# Side-chain replacements in a minibinder against a Streptomyces DUF3887 protein

The target is a DUF3887 domain-containing protein from Streptomyces.

Target sequence: MQQSRDAGHTWQEIGDLLGVTRQAAFQRFGKPTDPRTGEPMDKTVRMADAAARTTEIAAAVLDGRMDEARQSFNAEVLAAFTDEVRLDGLAAVTGLVGAFEGFGEGEPFVRRIGDHTVVDIPLRYEAGEMKARVAFDADEKVAGLVVLPPETP

Starting binder sequence: SLLDEVLELVRKNREDEFVFELRDDDGTPYVVVVHVVRFRGIIFIVFRYYDPDGDLFAETVYAYDDDDLRPVRFFPLDPFR

Folding the sequences together gives this model.
Amino acid sequence: MQQSRDAGHTWQEIGDLLGVTRQAAFQRFGKPTDPRTGEPMDKTVRMADAAARTTEIAAAVLDGRMDEARQSFNAEVLAAFTDEVRLDGLAAVTGLVGAFEGFGEGEPFVRRIGDHTVVDIPLRYEAGEMKARVAFDADEKVAGLVVLPPETP
Amino acid sequence: SLLDEVLELVRKNREDEFVFELRDDDGTPYVVVVHVVRFRGIIFIVFRYYDPDGDLFAETVYAYDDDDLRPVRFFPLDPFR
């Protein structure tokens, strides 16, 4: 088991790793809590259709229906997720697992990470299963989309 | 940087999890749990950030070629990183 390391890092370094501002990274530490339970208030149901939207957005991106997909992107993803980035990414995934065959049969996994709603859905390829991970920001826009091995936590 | 440190660790050993107990400039503690998934010549590295209450508040993913640790434009990679 890897031992813990206590290495001081600045919030600038954390913001650089997360692609967010230093202030945004700090805001998570001040969450209001329910005084009776100790749970963060209103953290449960936030985005009821997250799994369905993830399937629609992933399908649009994988099929090349980018005018449709871009309607769901936040400003940062719109700027970064160009046609070239998409095509490079499709080539990389195809090199690992072959052609996309459709969505897998497993249930979507939905959870909160900070103020984001994050969804994993199973993907089937010729040479293996993968998963899509889509993060929606507080405005319910896509803030991130990746394809990962299914064993990725 | 934390990323550079993690890449050095990944190069030197086969562990699939690292835990860092860190403090920001104000002395506020936080924990980073790093997961490493090696898959068909690609290394996927997931950083998960936990506040003092144990709540996961941020996550990012990187991909690297296992042989030379060059970044991989792995679609769809997180467009922010």
């Amino acid at each position: 088991m890897q031992q813990s390391r206590d290495a001081g890092h600045t919030w600038q370094e954390i913001g650089d790793l997360l692609g967010v501002t230093r202030q945004a990274a700090f805001q998570r530490f001040g969450k209001p809590t329910d005084p009776r339970t100790g749970e963060p208030m209103d953290k449960t149901v936030r985005m009821a259709d997250a799994a369905a939207r993830t399937t629609e957005i992933a399908a649009a991106v994988l099929d090349g229906r980018m005018d449709e997909a871009r309607q769901s992107f936040n400003a940062e993803v719109l700027a970064a997720f160009t046609d070239e980035v998409r095509l490079d990414g499709l080539a990389a995934v195809t090199g690992l697992v072959g052609a996309f065959e459709g969505f897998g049969e497993g249930e979507p996994f939905v959870r909160r990470i900070g103020d984001h709603t994050v969804v994993d859905i199973p993907l089937r390829y010729e040479a293996g299963e993968m998963k899509a991970r889509v993060a929606f920001d507080a405005d319910e826009k896509v803030a991130g989309l990746v394809v990962l091995p299914p064993e990725t936590p | 940087s934390l990323l550079d440190e993690v890449l050095e660790l990944v190069r030197k050993n086969r562990e699939d999890e690292f835990v860092f107990e860190l403090r920001d400039d104000d002395g506020t503690p936080y924990v980073v749990v790093v997961h490493v998934v090696r898959f068909r010549g690609i290394i996927f590295i997931v950083f998960r950030y936990y506040d003092p209450d144990g709540d996961l508040f941020a996550e990012t993913v990187y991909a690297y070629d296992d042989d030379d640790l060059r970044p991989v434009r792995f679609f769809p990679l997180d467009p922010f990183r």

All structures and outcomes below are computed from a model, so they are plausible predictions that no measurement has checked.

Design 1. The starting binder is our first template, the design each variant is built on and compared with until a better one takes over. Its loop residue D26 has no steady contact with the target. Is D26A deleterious to binding? Prediction: No, it is neutral, and the template stands. The pose shifts, but alanine finds no partner either, suggesting that this carboxylate contributes little.

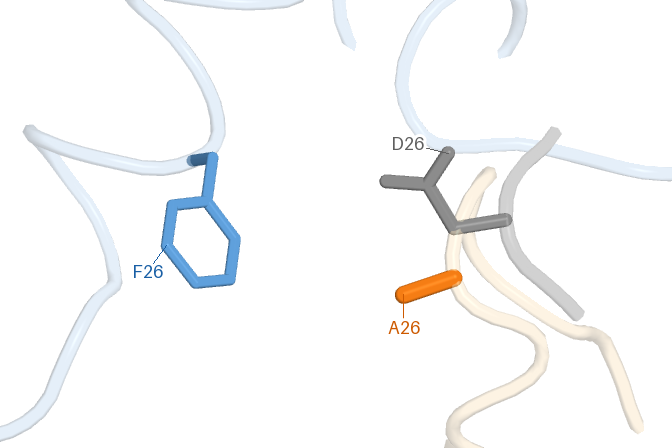
D26A and target F26, with the old side chain in gray, the new one in orange and the target in blue. Throughout, dashed lines are the polar contacts of just the one model drawn; only those that persist from model to model count as bonds in the text.

Design 2. In the binder's loops, D51 forms a salt bridge with target K31, while R81 has no lasting partner. Is D51P/R81E likely to strengthen binding? Prediction: No, it is probably neutral, and neither replacement is kept. P51 and E81 both lack stable contacts in the shifted pose. The bridge from position 51 seems dispensable, as ion pairs exposed to water often are.

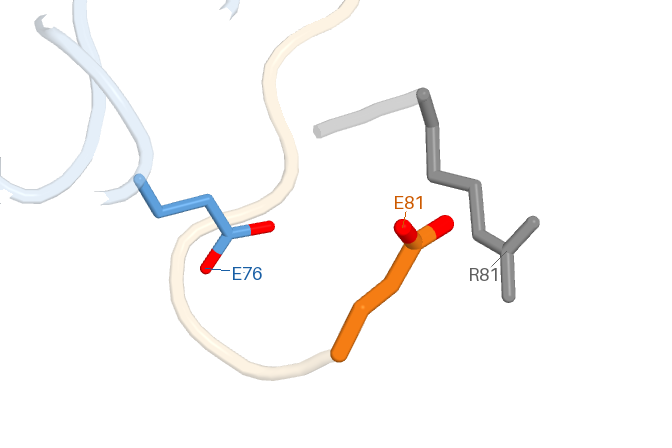
R81E and target E76, with the old binder laid onto the new pose.

Design 3. Binder E5, in the first helix, grazes target H9, and F39, in the second strand, rests against target L96, V97, M130 and P149. Should E5D/F39Y be considered a gain-of-binding variant? Prediction: No, binding is about the same, so the template stays. D5 makes no steady contact, while Y39 keeps target V97, M130 and P149 but loses L96. The shared aromatic ring probably does much the same job with or without a hydroxyl.

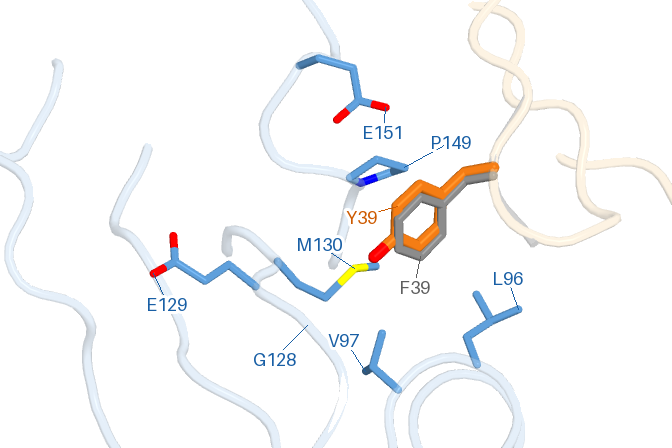
F39Y among target residues including L96, V97, M130 and P149.

Design 4. Binder P76 sits in a loop, just brushing target L145 and V146. Is P76Y deleterious to binding of the target? Prediction: No; it is advantageous, and this design becomes the template. Y76 only skims target E76, A143 and G144, and binder F74 loses its packing against target M130, so the contacts do not explain the gain. The pose shifts, and removing proline's backbone restriction may let the loop settle more comfortably.

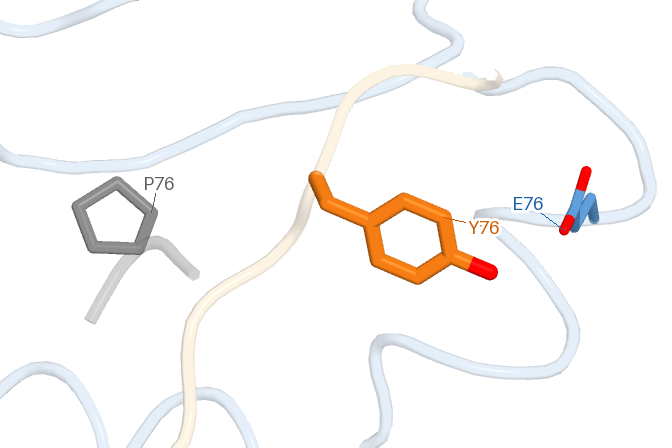
P76Y and target E76, with the old binder superimposed on the new pose.

Design 5. On the binder's fourth strand, E59 lies against target I113 and forms a salt bridge with target R133. Is E59D likely to strengthen binding? Prediction: No, probably neutral, and E59 stays. The shorter aspartate keeps the bridge but gives up I113. As the pose moves, binder L77 picks up target V77, A80 and F81, while binder V37 leaves target T152, so gains and losses may cancel.

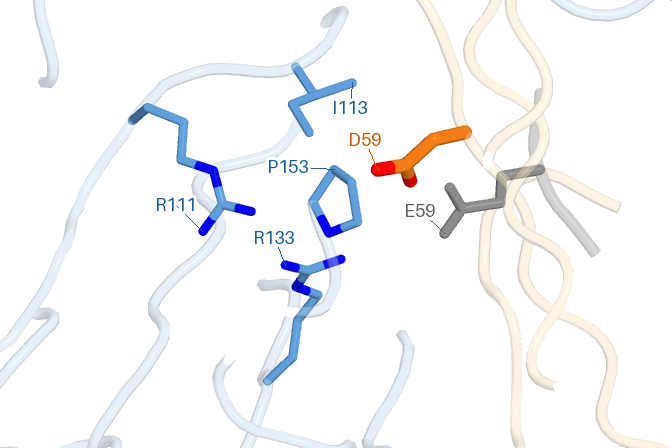
E59D with target R111, I113, R133 and P153.

Design 6. E21, on the binder's first strand, makes only glancing contact with target Q2, Q3, S4 and L17. Should E21Y be considered a gain-of-binding variant? Prediction: No, the effect is neutral, and the template is unchanged. In a shifted pose, Y21 packs against target L17 and L18 and makes a backbone hydrogen bond to target H9. Binder L9 and F20 also gain contacts; why all this brings no benefit is unclear.

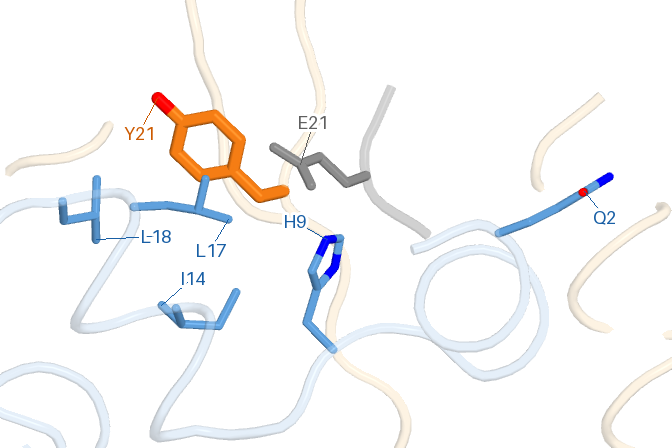
E21Y with target Q2, H9, I14, L17 and L18.

Design 7. Binder loop residue D55 lies against target K43 and forms a salt bridge with it, while F80, in the final loop, grazes target H116. Is D55E/F80D deleterious to binding? Prediction: No, it is neutral, and the pair is set aside. E55 loses K43, and D80 still only brushes H116. A new salt bridge between binder E5 and target R5 may offset the loss.

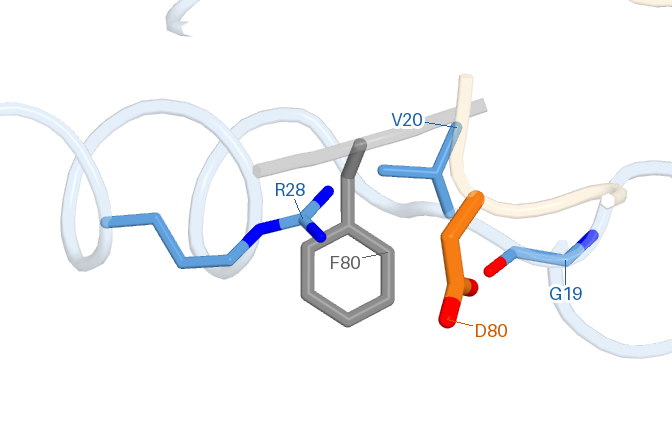
F80D with target G19, V20 and R28, the old binder overlaid on the new pose.

Design 8. Neither P52 nor D53, neighbors in a binder loop, touches the target consistently. Is P52V/D53P likely to strengthen binding? Prediction: No, it probably makes little difference, and the template holds. V52 lightly touches target L18, P53 makes a backbone hydrogen bond to target R28, and binder E21 settles against target L17. This loop appears to tolerate a relocated proline without profiting from it.

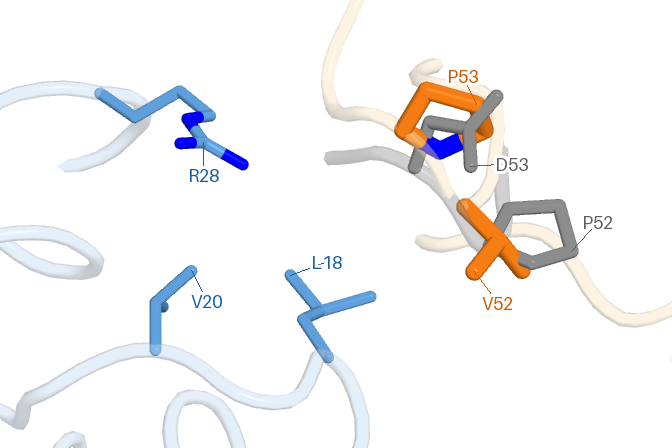
P52V/D53P with target L18, V20 and R28.

Design 9. Binder D55 pairs with target K43, and F57, on the fourth strand, just reaches target I113 and G114. Should D55Y/F57Q be considered a gain-of-binding variant? Prediction: No, binding is about level, and neither replacement is carried forward. The pose shifts, leaving Y55 without a steady partner and Q57 against target F29. As in design 7, the K43 bridge goes at no net cost, perhaps balanced here by new packing from binder L77 and P79.

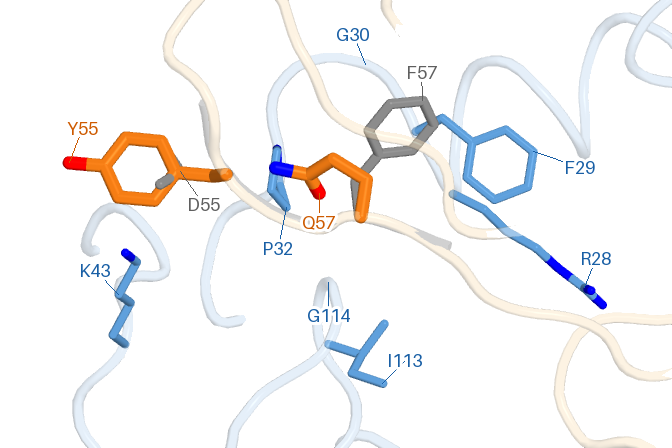
D55Y/F57Q with target residues including F29, K43, I113 and G114, the old binder laid onto the new pose.

Design 10. Binder E21 skims target Q2, Q3, S4 and L17, and binder Y76 skims target E76, A143 and G144. Is E21V/Y76I deleterious to binding? Prediction: No; it is advantageous, and both replacements enter the template. In a shifted pose, V21 packs against target I14 and L17 and makes a backbone hydrogen bond to H9, while I76 rests on target V146. Compact, branched side chains plausibly suit these nonpolar patches, though neither replacement can be credited alone.

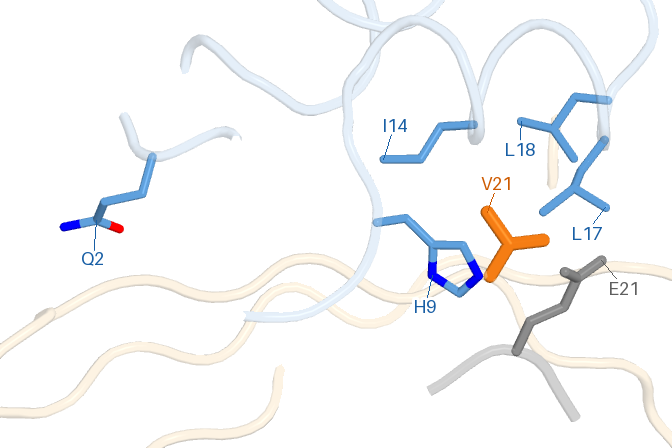
E21V with target Q2, H9, I14, L17 and L18.

Design 11. In the binder's loops, D16 has no steady partner, whereas F75 nestles among target V61, F81, G89, L90, L145, V146 and V147 and bonds backbone to backbone with V147. Is D16L/F75L likely to strengthen binding? Prediction: No, it probably weakens it, so the template stays. L16 finds no partner. L75 touches target F81, R86, G89 and L145, but the backbone hydrogen bonds from binder positions 75 and 77 disappear. The likely cause is that leucine fills this hydrophobic pocket less fully than a phenyl ring.

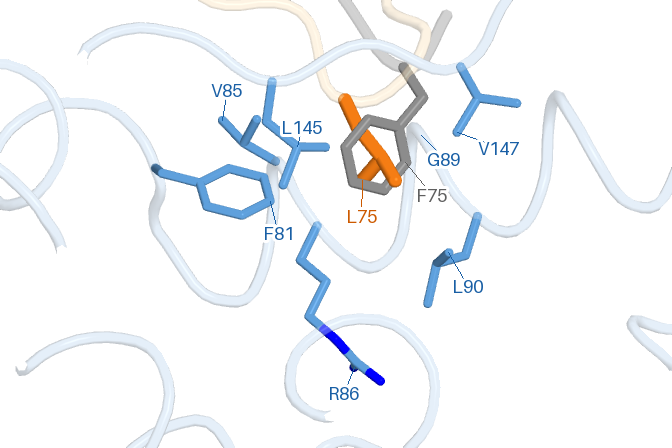
F75L among target residues including F81, R86, G89, L90, L145 and V147.

Design 12. Binder loop residue E15 makes no lasting contact, and F75 occupies the pocket around target F81, L90 and V147. Should E15M/F75A be considered a gain-of-binding variant? Prediction: No, it loses binding strength and is dropped. M15 merely grazes target A7, and A75 retains only target V146. Neither this design nor the previous one isolates position 75, but together they suggest that the pocket needs a large side chain.

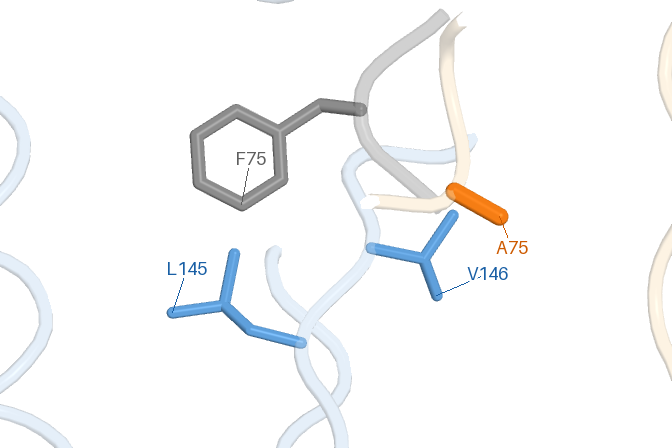
F75A with target L145 and V146, the old binder superimposed on the new pose.

Design 13. V31, on the binder's second strand, leans on target F29. R48, on the third, packs against target P153 and hydrogen-bonds to its backbone, while lying near target R111 and R133. Is V31T/R48Q deleterious to binding? Prediction: No; it is advantageous, and this is the new template. T31 has no steady contact, while Q48 keeps the hydrogen bond without bringing a positive charge close to the target's arginines. Relief of repulsion is a likely reason, although the replacements come together and the pose shifts, bringing binder L2 and E5 onto target H9.

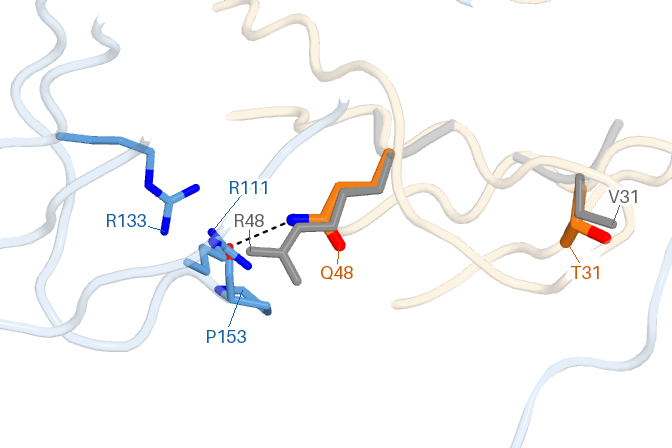
V31T/R48Q with target R111, R133 and P153, the old binder overlaid on the new pose.

Design 14. Binder V21 now shares a backbone hydrogen bond with target R5, and loop residue F74 covers target A92, V93, L96, M130 and V147. Is V21D/F74I likely to strengthen binding? Prediction: No, it probably weakens it, and neither replacement is kept. In the shifted pose, D21 loses the backbone bond and only brushes target L17 and T21, while I74 reaches just A92 and V93. Reduced hydrophobic coverage, a charge beside a nonpolar patch, or both could be responsible.

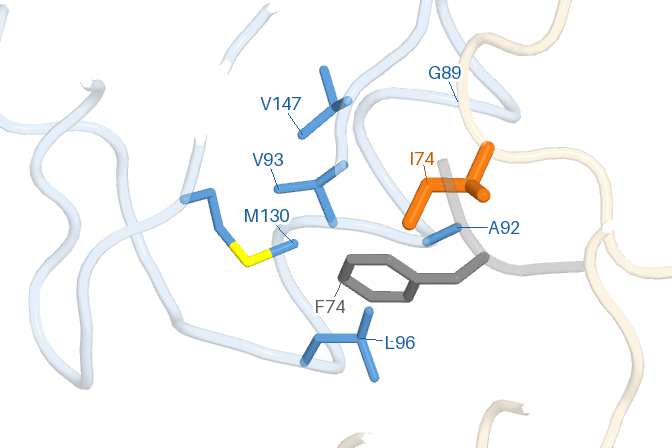
F74I with target G89, A92, V93, L96, M130 and V147.

Design 15. Binder loop residue R40 lies against target L96 and hydrogen-bonds to the backbones of L96 and A127. Binder E59 now bridges to both target R111 and R133. Should R40N/E59D be considered a gain-of-binding variant? Prediction: No, it loses a great deal of binding strength, and the template stands. N40 keeps only the bond to L96, D59 keeps only R133, and binder Q48 loses its bond to target P153. Both new side chains seem too short. The neutral E59D of design 5 casts suspicion on R40N, but E59 then had no R111 bridge to lose, so either may contribute.

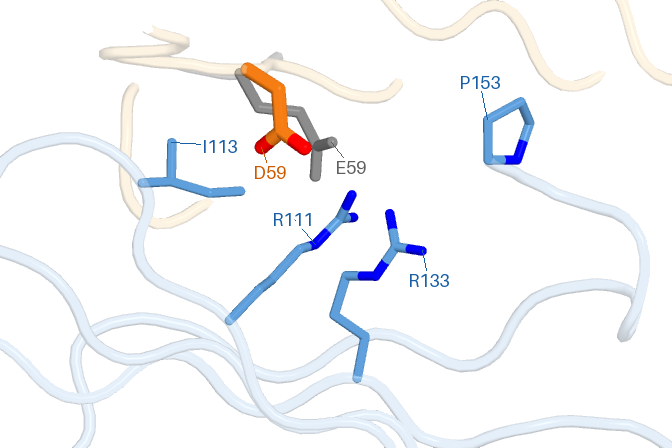
E59D alongside target R111, I113, R133 and P153.

Design 16. Binder F74 covers target A92, V93, L96, M130 and V147, and binder F80 now packs against target F29, I113 and H116. Is F74Y/F80L deleterious to binding? Prediction: Yes, deleterious, so both phenylalanines stay. Y74 gains a hydrogen bond to the backbone of V147 but loses M130, and L80 touches target R28 and F29, leaving I113 and H116. Burying a hydroxyl may cost more than its bond repays. Position 80 may also matter more than in design 7, when it hardly touched the target.

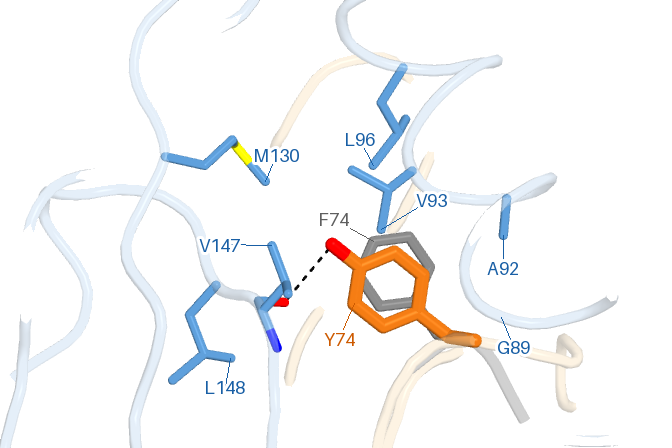
F74Y among target residues including A92, V93, L96, M130 and V147.

Design 17. D24, on the binder's first strand, rests on target W11. Binder loop residue L77 packs against target V77, A80 and F81 and shares a backbone hydrogen bond with target L145. Is D24S/L77F likely to strengthen binding? Prediction: No, it probably weakens it, and the template is retained. S24 still touches W11, and F77 keeps the backbone bond but trades target F81 for E76 and A143. Binder E5, L22 and F47 lose contacts with target H9, T10 and L17, respectively. The bulkier ring may fit less well, but the contacts single out neither replacement.

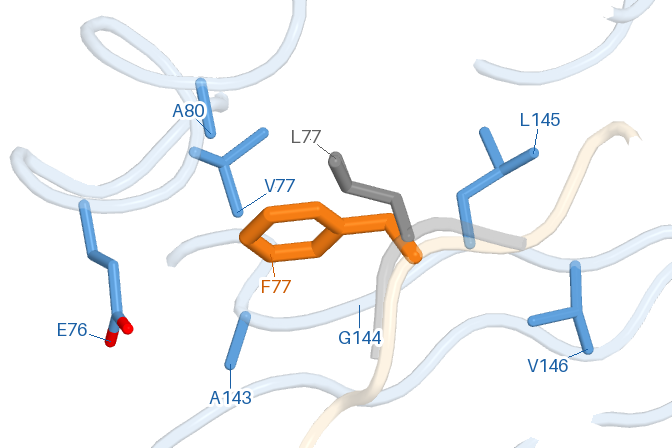
L77F among target residues including E76, V77, A80, A143 and L145.

The best design overall is design 13, which differs from the start by E21V/V31T/R48Q/P76I and is predicted to bind far better.

Final binder sequence: SLLDEVLELVRKNREDEFVFVLRDDDGTPYTVVVHVVRFRGIIFIVFQYYDPDGDLFAETVYAYDDDDLRPVRFFILDPFR

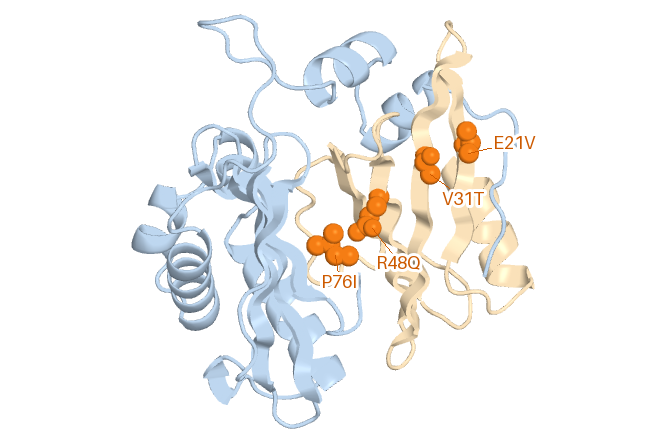
The final complex, with the target in pale blue, the binder in pale orange and the side chains that differ from the start as orange spheres.

What, then, does this target want from a binder? The predictions favor a hydrophobic loop running along target L145 to V147, held by backbone hydrogen bonds from binder positions 75 and 77. They prefer phenylalanine at 74 to cover target A92, V93, L96 and M130, and phenylalanine at 75 to fill the pocket by target F81 and L90. Isoleucine suits binder position 76, leucine 77 and, in the final pose, phenylalanine 80. Elsewhere, either phenylalanine or tyrosine serves at binder position 39, and valine appears to suit 21.

Among polar residues, the predictions favor reach and compatible charge: a long arginine at binder position 40 for the backbones of target L96 and A127, glutamate at 59 to span target R111 and R133, and uncharged glutamine at 48 near those arginines. The replacements tried at binder positions 26, 51 to 53 and 55 make little predicted difference.

The predictions argue against proline at binder position 76, smaller side chains at 74 or 75, a positive charge at 48, and shortening 40 and 59 together. Tyrosine at 74 and phenylalanine at 77 are also suspect. Apart from the proline, these cautions rest on paired replacements, so each residue's share remains an inference.